The binder covers a patch of 7,8-dihydroneopterin aldolase from Hyphomicrobiales where strands, loops and flanking helices present a mix of aromatic, aliphatic and charged side chains.

Target sequence: MSETGVILIEKLDIYAYHGFFSEEERLGQRFVLDLALETDLRPSSVSDALADTVNYGKVVGVVTEVFTTRRFNLLEAAARAVALAVLDGFPPVTRIEVTLRKPAPPIHATLASVGITLSFAREG

Starting minibinder, 70 residues: SKEEIKYIIEQLYALDKIIRENEEKIEYLRKNGKGGEERIRNIENQNAQLRKHMQKAFDILLELLEEEQQ

Predicted complex (target, then binder):
């Protein structure tokens, strides 16, 4: 008996140095993250107390720290690190979906972005 | 190379845009924020890091331009 909700963090801009190409590692680029955090929102929806919910401000802090203090060659590796850090740091989150995009990848093509989406659930 | 120079100019532009948007958020919070000091400090810290990235990118651009002169 629970009411599953989703906390959304959309279009989080982070400048970082992930990527396989040398210019990505040396020069960096803008990355855009969308996060969907599945959690039971009924307690906080009733209490109206910040302590009873997942604080998305603190989530952004954890995500930004992980994303900027480590460097990965592949988007899925960076996204996995973000997902696992959120699950570890915010126990009430039962599932997280991370979409990670490069709006300006160093490739010879006209496109809006390249990216990946990962979804992780707690092992039960 | 010319490709690397173009790439880093694009990154400098992207960094500047994020910094300017963050400054607008800070101004809004100062005018309208009740107890918004923590949020403002977090955004200021983000901008400080972005400015460090801009400086690094600018230094690399200068190196690339010198290489093109050779």
């Amino acid at each position: 008996m629970s009411e599953t909700g989703v906390i959304l963090i959309e279009k989080l801009d982070i400048y970082a140095y992930h990527g396989f190409f040398s210019e990505e590692e040396r020069l960096g680029q803008r990355f855009v993250l969308d996060l969907a955090l599945e959690t039971d929102l009924r307690p906080s929806s009733v209490s109206d107390a910040l302590a009873d919910t997942v604080n998305y401000g603190k989530v952004v802090g954890v995500v930004t720290e992980v994303f900027t203090t480590r460097r990965f060659n592949l988007l899925e590796a960076a996204a996995r690190a973000v997902a696992l850090a959120v699950l570890d740091g915010f126990p009430p989150v039962t599932r997280i979906e991370v979409t990670l995009r490069k709006p300006a990848p160093p490739i010879h093509a006209t496109l809006a972005s390249v990216g990946i989406t990962l979804s992780f659930a707690r092992e039960g | 190379s010319k490709e690397e120079i173009k790439y880093i100019i694009e990154q400098l532009y992207a960094l500047d845009k994020i910094i300017r948007e963050n400054e607008e958020k800070i101004e809004y919070l100062r005018k309208n924020g009740k107890g918004g000091e923590e949020r403002i400090r977090n955004i200021e810290n983000q901008n400080a890091q972005l400015r460090k990235h801009m400086q690094k990118a600018f230094d690399i651009l200068l190196e690339l331009l010198e290489e093109e002169q050779q």

Every structure and binding outcome here is computed, and none is measured. Each candidate makes swaps in the binder and is compared with the incumbent, the best design so far. Swaps carry forward only when their candidate becomes the incumbent.

Q: The starting binder has no reliable placement on the target, so its contacts are unknown. What do Gln11→Asn and Leu15→Glu in its first helix, with Lys56→Arg in its second, do?

A: The candidate is predicted to bind worse. It also lacks a reliable placement, so contacts cannot explain the loss.

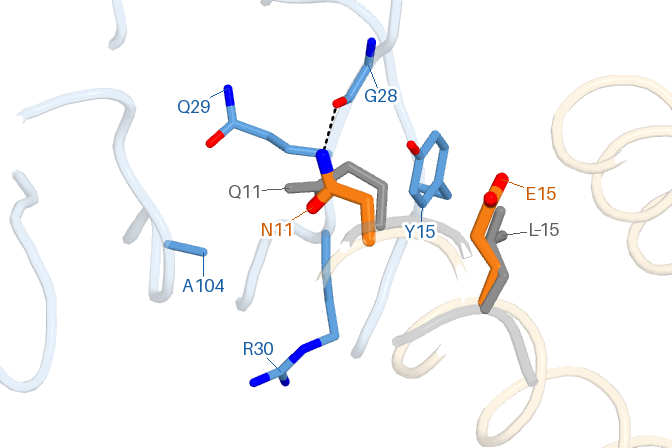
Gln11→Asn and Leu15→Glu near target Tyr15, Gln29 and Arg30, with old side chains gray, new ones orange and target residues blue. Dashes in these pictures mark polar contacts in a single prediction; some don't hold up in repeat predictions, and the text doesn't count them.

Q: From the same start, what about Tyr7→Arg and Ile18→Met in the first helix and Gln49→Arg in the second?

A: A large predicted gain makes this the incumbent. Arg7 lies against target Glu23, Leu27 and Pro106 and hydrogen-bonds to the Ala104 backbone. Met18 rests on target Asp13, Tyr15 and Arg30, while Arg49 finds no lasting partner. The long, flexible side chains at 7 and 18 plausibly anchor the first helix.

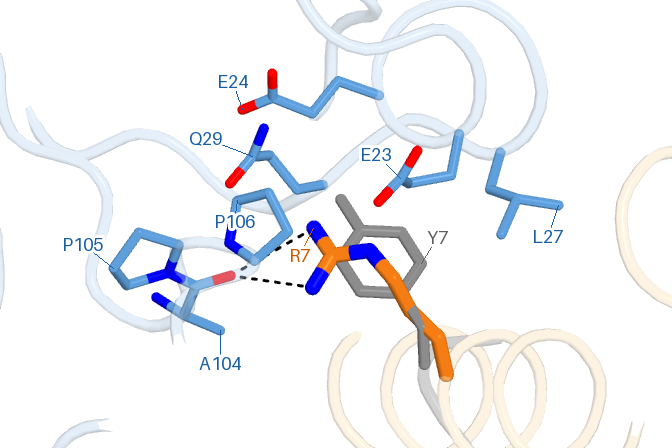
Tyr7→Arg near target Glu23, Leu27, Ala104 and Pro106.

Q: Gln11 touches target Gln29, Leu15 touches target Tyr15, and second-helix His53 meets target Tyr15 and Tyr17, hydrogen-bonding to the latter. How do Gln11→Leu, Leu15→Ala and His53→Ser fare?

A: They are predicted to impair binding. Leu11 adds target Leu27 and Ser53 keeps the hydrogen bond, but Arg7 leaves target Glu23 and Leu27. Smaller side chains at 15 and 53 may also cover the tyrosines less well.

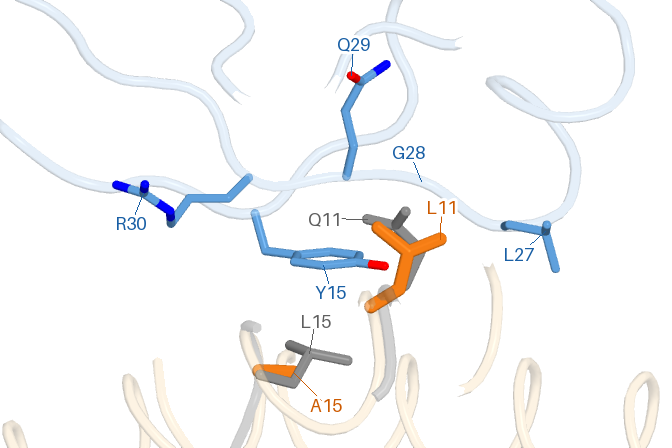
Gln11→Leu and Leu15→Ala near target Tyr15, Leu27 and Gln29.

Q: Arg7 bonds to the target backbone at Ala104, Gln11 meets target Gln29, and His53 meets both target tyrosines. What follows Arg7→Tyr, Gln11→Leu and His53→Thr?

A: The predicted loss is large, and the binder's position becomes uncertain. Removing arginine's backbone hydrogen bond is a plausible contributor.

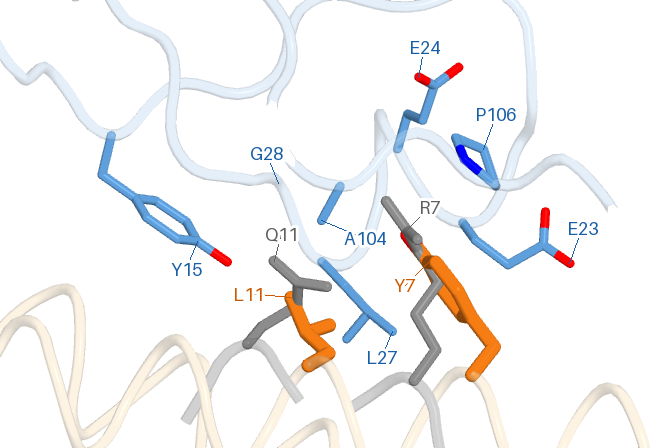
Arg7→Tyr and Gln11→Leu near target Tyr15, Leu27 and Ala104.

Q: Leu15 rests on target Tyr15, and first-helix Glu21 sits near the like charge of target Asp13. What about Leu15→His and Glu21→Asp?

A: This candidate is predicted to bind far more weakly, with no dependable placement. Polar histidine may suit the tyrosine ring less than leucine does, and aspartate leaves the negative charge in place.

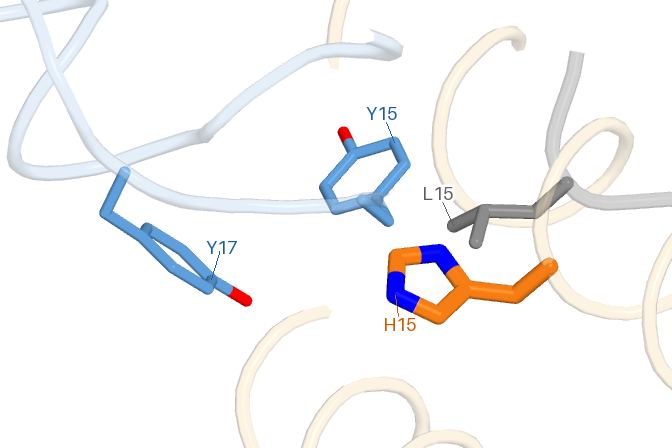
Leu15→His near target Tyr15 and Tyr17.

Q: First-helix Glu4 grazes target Arg26 and Leu27, while His53 meets target Tyr15 and Tyr17. What do Glu4→Leu and His53→Asp do?

A: They are predicted to improve binding, giving a new incumbent. Asp53 keeps both tyrosines and the hydrogen bond to target Tyr17, and Leu4 stays marginal. Elsewhere, Met18 reaches target Ile14 and binder Gln46 bonds to the backbone of target Asp13. The swapped positions' contacts change too little to explain the gain.

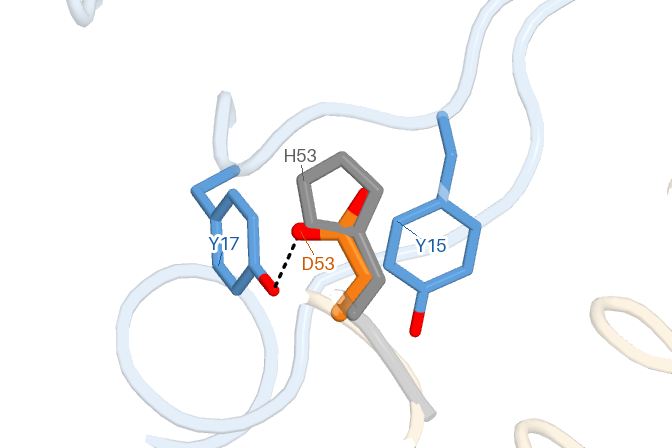
His53→Asp near target Tyr15 and Tyr17.

Q: Leu4 skims the target helix around Arg26, Leu15 touches target Tyr15, and Lys56 lies on target Tyr17. How do Leu4→Met, Leu15→Val and Lys56→Pro fare?

A: The candidate is predicted to bind much worse and cannot be placed reliably. Proline lacks the backbone hydrogen a helix needs and valine favors helices poorly, so the fold may suffer.

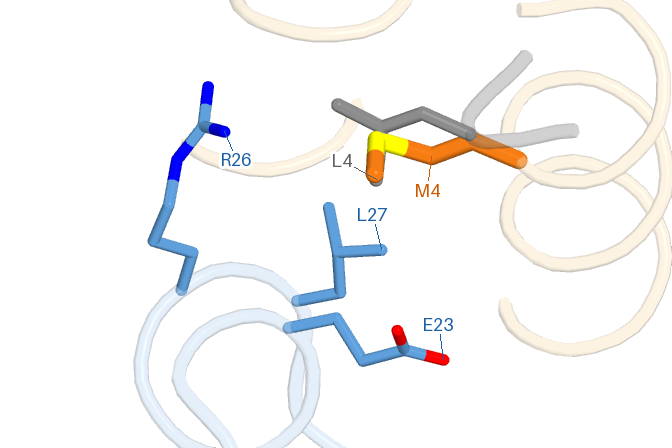
Leu4→Met near target Glu23, Arg26 and Leu27.

Q: Along the second helix, Arg49 grazes target Thr64, Asp53 meets the target tyrosines, and Ile60 covers target Arg26 and Leu27. What follows Arg49→His, Asp53→Glu and Ile60→Asp?

A: A large predicted loss follows, with no clear docking position. Pressing a carboxylate against nonpolar target Leu27 could be costly, though that swap is not isolated.

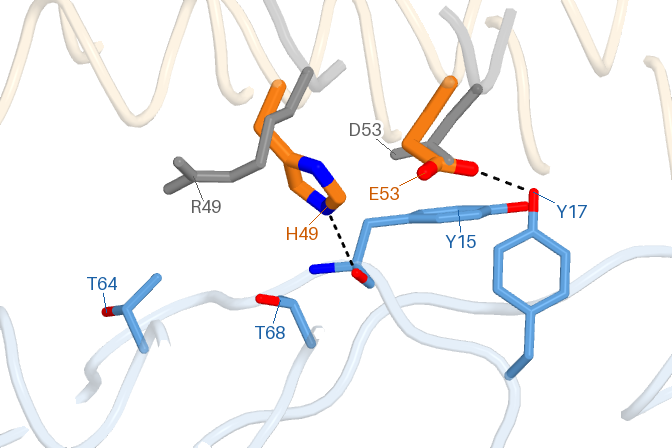
Asp53→Glu and Arg49→His near target Tyr15, Tyr17, Thr64 and Thr68.

Q: Gln11 touches target Gln29, while first-helix Ala14 and second-helix Asn42 have no lasting partners. What about Gln11→Asn, Ala14→Asp and Asn42→Phe?

A: This candidate is predicted to bind more tightly and becomes the incumbent. Asn11 hydrogen-bonds to target Tyr15 and the Gly28 backbone, Asp14 forms a salt bridge with target Arg30, and Phe42 lies on target Val60 and Gly61, where glycine probably leaves room for a ring. Any of these may contribute, apparently outweighing lost contacts such as binder Gln46's hydrogen bond.

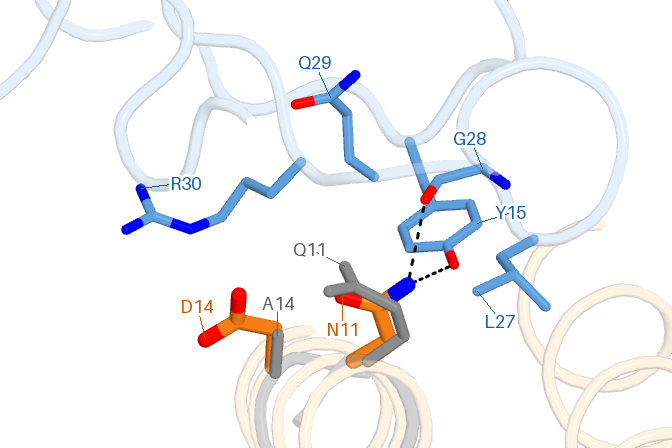
Gln11→Asn and Ala14→Asp near target Tyr15, Gly28 and Arg30.

Q: First-helix Ile8 touches target Leu27, Met18 spans target Asp13, Ile14 and Arg30, and Asp53 bonds to target Tyr17. What do Ile8→Leu, Met18→Phe and Asp53→Glu do?

A: They are predicted to impair binding greatly, leaving no trustworthy arrangement. A rigid ring may fit the target strands less well than flexible methionine, although the other swaps could also matter.

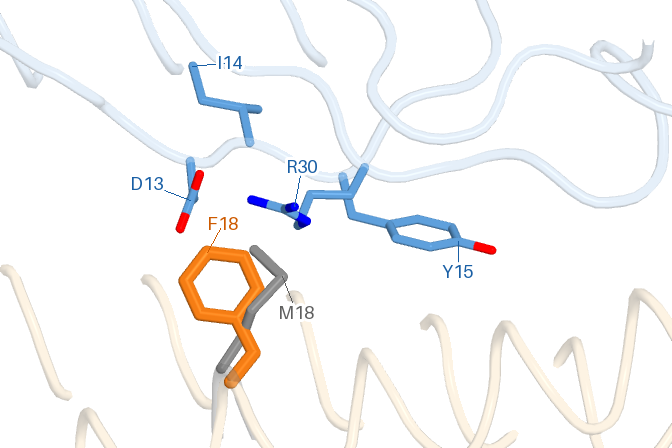
Met18→Phe near target Asp13, Ile14, Tyr15 and Arg30.

Q: First-helix Arg20 has no regular partner, and Lys56 rests on target Tyr17. How do Arg20→Ala and Lys56→Arg fare?

A: Predicted binding is about the same, so the incumbent stays. Ala20 remains unengaged. Arg56 keeps the tyrosine and bonds to the backbone of target Glu25 and Arg26, perhaps merely replacing bonds to water.

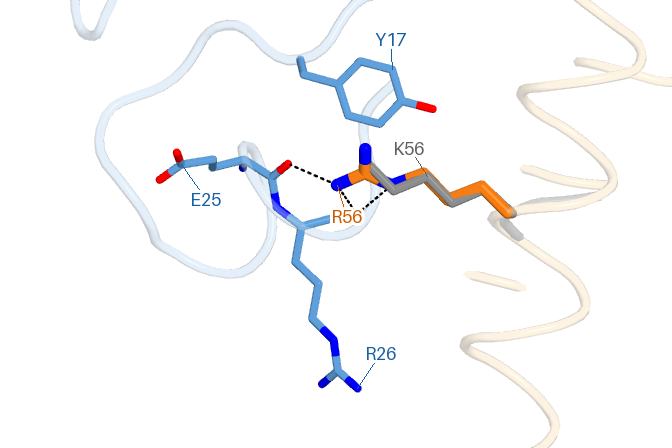
Lys56→Arg near target Tyr17, Glu25 and Arg26.

Q: Arg7 holds target Leu27, Ala104 and Pro106, and Leu15 touches target Tyr15. Arg49 now forms a salt bridge with target Glu65 and lies on target Thr68. What follows Arg7→Gln, Leu15→Val and Arg49→Tyr?

A: The candidate is predicted to bind far more weakly. Val15 retains its partner, but Gln7 keeps only target Leu27 and Tyr49 disengages. The arginines' reach and charge are probably missed.

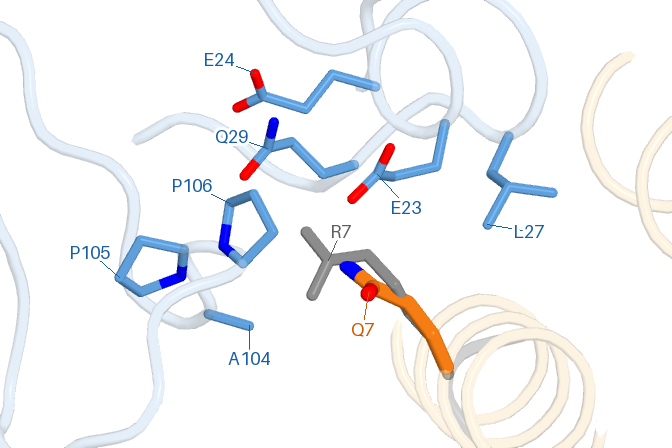
Arg7→Gln near target Leu27, Ala104 and Pro106.

Q: Leu4 brushes target Glu23 and Leu27, Asp53 bonds to target Tyr17, and second-helix Glu63 pairs with target Arg26. What about Leu4→Phe, Asp53→Lys and Glu63→Asp?

A: The result is a large predicted loss. Phe4 makes fuller contact, but Lys53 bonds to the backbone of target Tyr15 instead of to Tyr17. Asp63 loses the salt bridge, probably because it is too short.

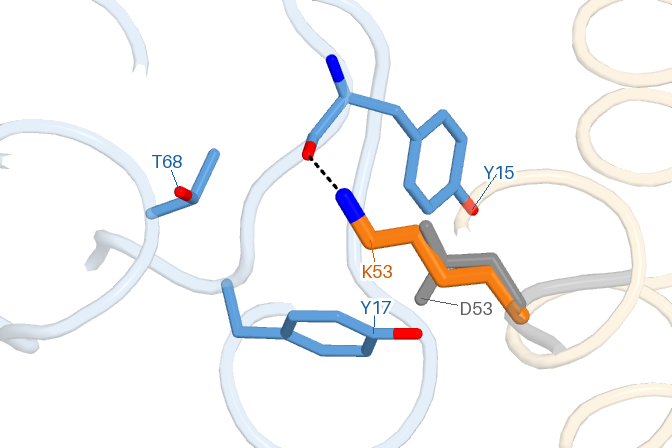
Asp53→Lys near target Tyr15, Tyr17 and Thr68.

Q: Ile8 touches target Leu27, Arg49 pairs with target Glu65, and Asp53 meets the target tyrosines. What do Ile8→Val, Arg49→Val and Asp53→Glu do?

A: They are predicted to impair binding. Val8 and Glu53 keep their partners, but Val49 has none, Phe42 leaves target Gly61 and Lys56 leaves target Tyr17. The missing salt bridge may loosen the second helix's hold.

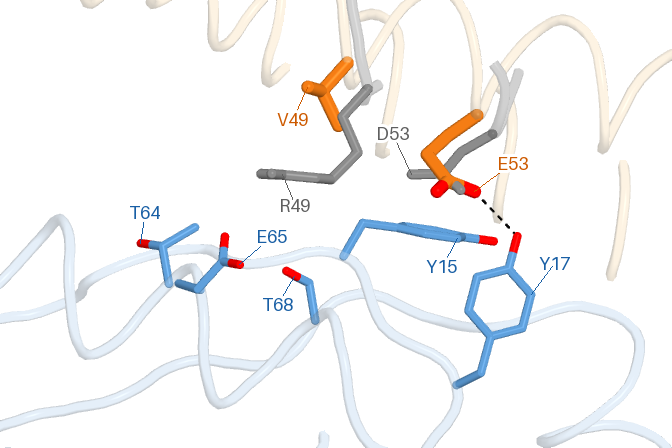
Asp53→Glu and Arg49→Val near target Tyr15, Tyr17, Glu65 and Thr68.

Q: Leu15 and Asp53 both touch target Tyr15, while second-helix Leu64 grazes target Arg26. How do Leu15→Phe, Asp53→Glu and Leu64→Gln fare?

A: This candidate is predicted to bind much worse. Phe15 and Gln64 keep similar contacts. Glu53 still bonds to target Tyr17 but leaves Tyr15, and binder Lys56 loses its tyrosine contact. Larger side chains may crowd the two rings.

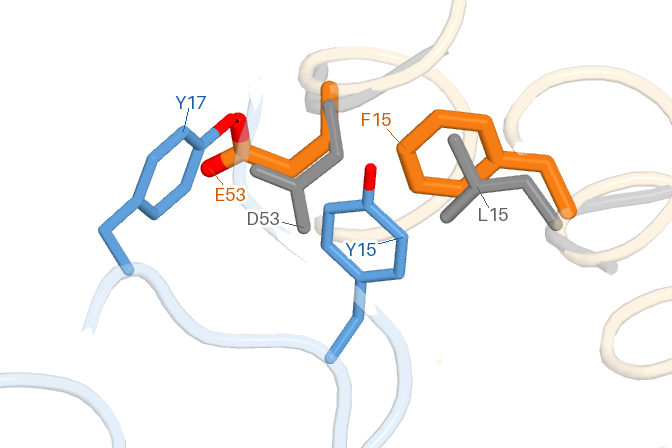
Asp53→Glu and Leu15→Phe near target Tyr15 and Tyr17.

Q: Arg7 reaches the target loop at Ala104, Met18 spans target Asp13, Ile14 and Arg30, and Ile60 covers target Arg26 and Leu27. What follows Arg7→Gln, Met18→Arg and Ile60→Tyr?

A: The predicted loss is large. Tyr60 keeps its partners, but Gln7 loses the loop. Arg18 pairs with target Asp13 yet sits beside positive target Arg30, whose salt bridge to binder Asp14 disappears. Repulsion and the lost loop contact may both count.

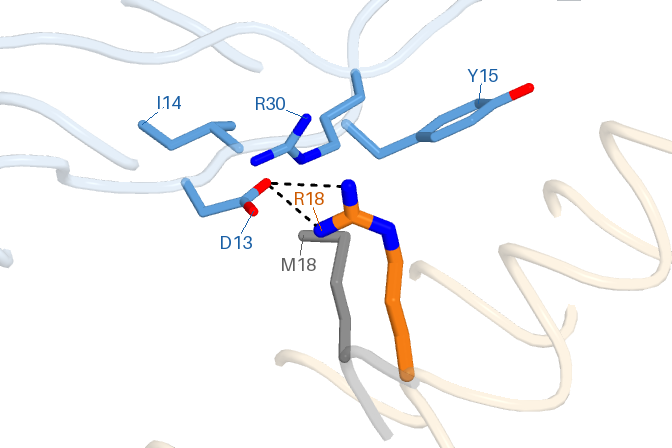
Met18→Arg near target Asp13, Ile14 and Arg30.

Q: Leu4 skims target Glu23 and Leu27, Asp14 pairs with target Arg30, and Leu15 rests on target Tyr15. What about Leu4→Lys, Asp14→Ala and Leu15→Ala?

A: The candidate is predicted to bind much more weakly, and its placement is unresolved. The alanines remove a charge and some nonpolar bulk, which probably weakens the grip on the target strands.

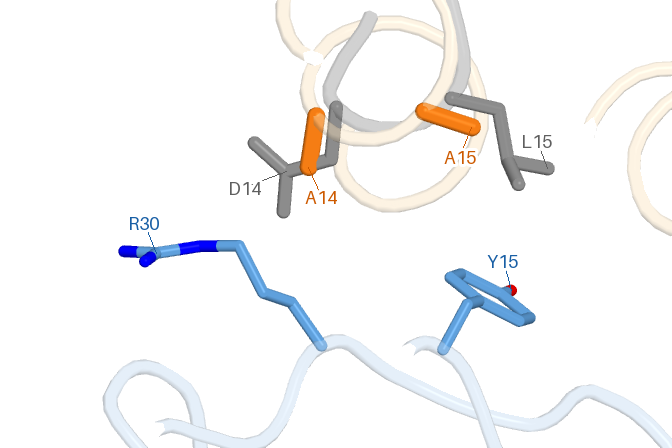
Asp14→Ala and Leu15→Ala near target Tyr15 and Arg30.

Q: Binder Arg49 and Glu63 form salt bridges with target Glu65 and Arg26, respectively. What do Arg49→Gln and Glu63→Gly do?

A: They bring a predicted loss. Neither new residue holds the target and other contacts are unchanged, suggesting that at least one bridge matters. Glycine may also destabilize the helix.

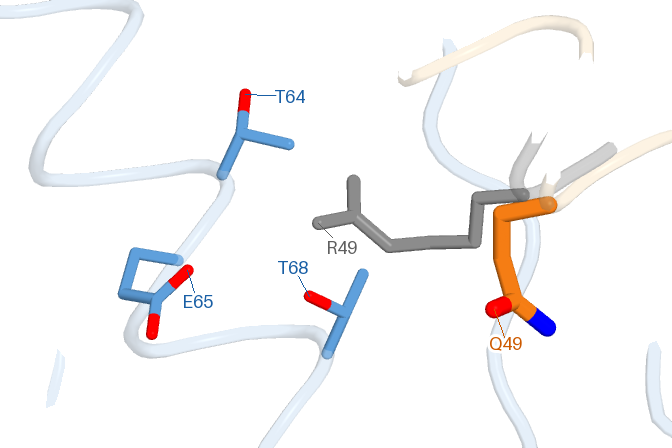
Arg49→Gln near target Thr64, Glu65 and Thr68.

Q: Met18 covers target Asp13, Ile14 and Arg30, second-helix Leu50 grazes target Tyr15, and Asp53 bonds to target Tyr17. How do Met18→Lys, Leu50→Tyr and Asp53→Tyr fare?

A: They are predicted to impair binding severely. Both new rings touch target Tyr15, but Tyr53 lacks the hydrogen bond. Lys18 pairs with target Asp13 while approaching target Arg30, and binder Asp14 loses its salt bridge. As with arginine, positive charge at 18 appears to disturb that pair.

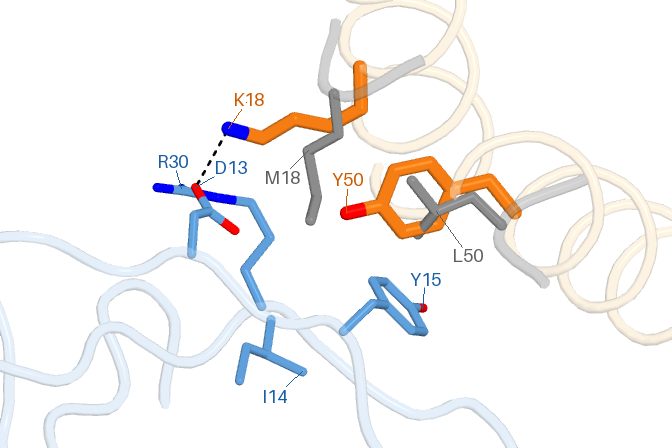
Met18→Lys and Leu50→Tyr near target Asp13, Tyr15 and Arg30.

The best design overall carries Glu4→Leu, Tyr7→Arg, Gln11→Asn, Ala14→Asp, Ile18→Met, Asn42→Phe, Gln49→Arg and His53→Asp. It is predicted to bind far more tightly than the start, with a confidently modelled interface.

Final sequence: SKELIKRIIENLYDLDKMIRENEEKIEYLRKNGKGGEERIRFIENQNARLRKDMQKAFDILLELLEEEQQ

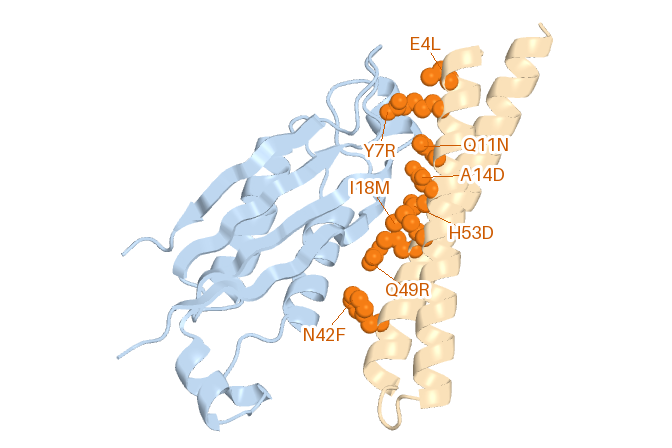
The final complex, with the target pale blue, the binder pale orange and side chains that differ from the start as orange spheres.

On the binder's first helix, the predictions favor arginine at 7 to reach the target backbone at Ala104, asparagine at 11 to hydrogen-bond with target Tyr15 and Gly28, and aspartate at 14 opposite target Arg30. Nonpolar side chains fill in around them: Ile8 on target Leu27, Leu15 on target Tyr15, and flexible Met18 across the strands.

On the second helix, they favor phenylalanine at 42 over target Val60 and Gly61, a short hydrogen-bonding aspartate at 53 by the target tyrosines, lysine or arginine at 56 along target Tyr17, and isoleucine at 60 by target Leu27. Long, charged Arg49 and Glu63 complement target Glu65 and Arg26.

The predictions disfavor positive charge or a ring at 18, replacing Arg7, Leu15 or Asp53, giving up the salt bridges, and proline within a helix. Because every candidate combines swaps, these preferences are inferences about individual positions.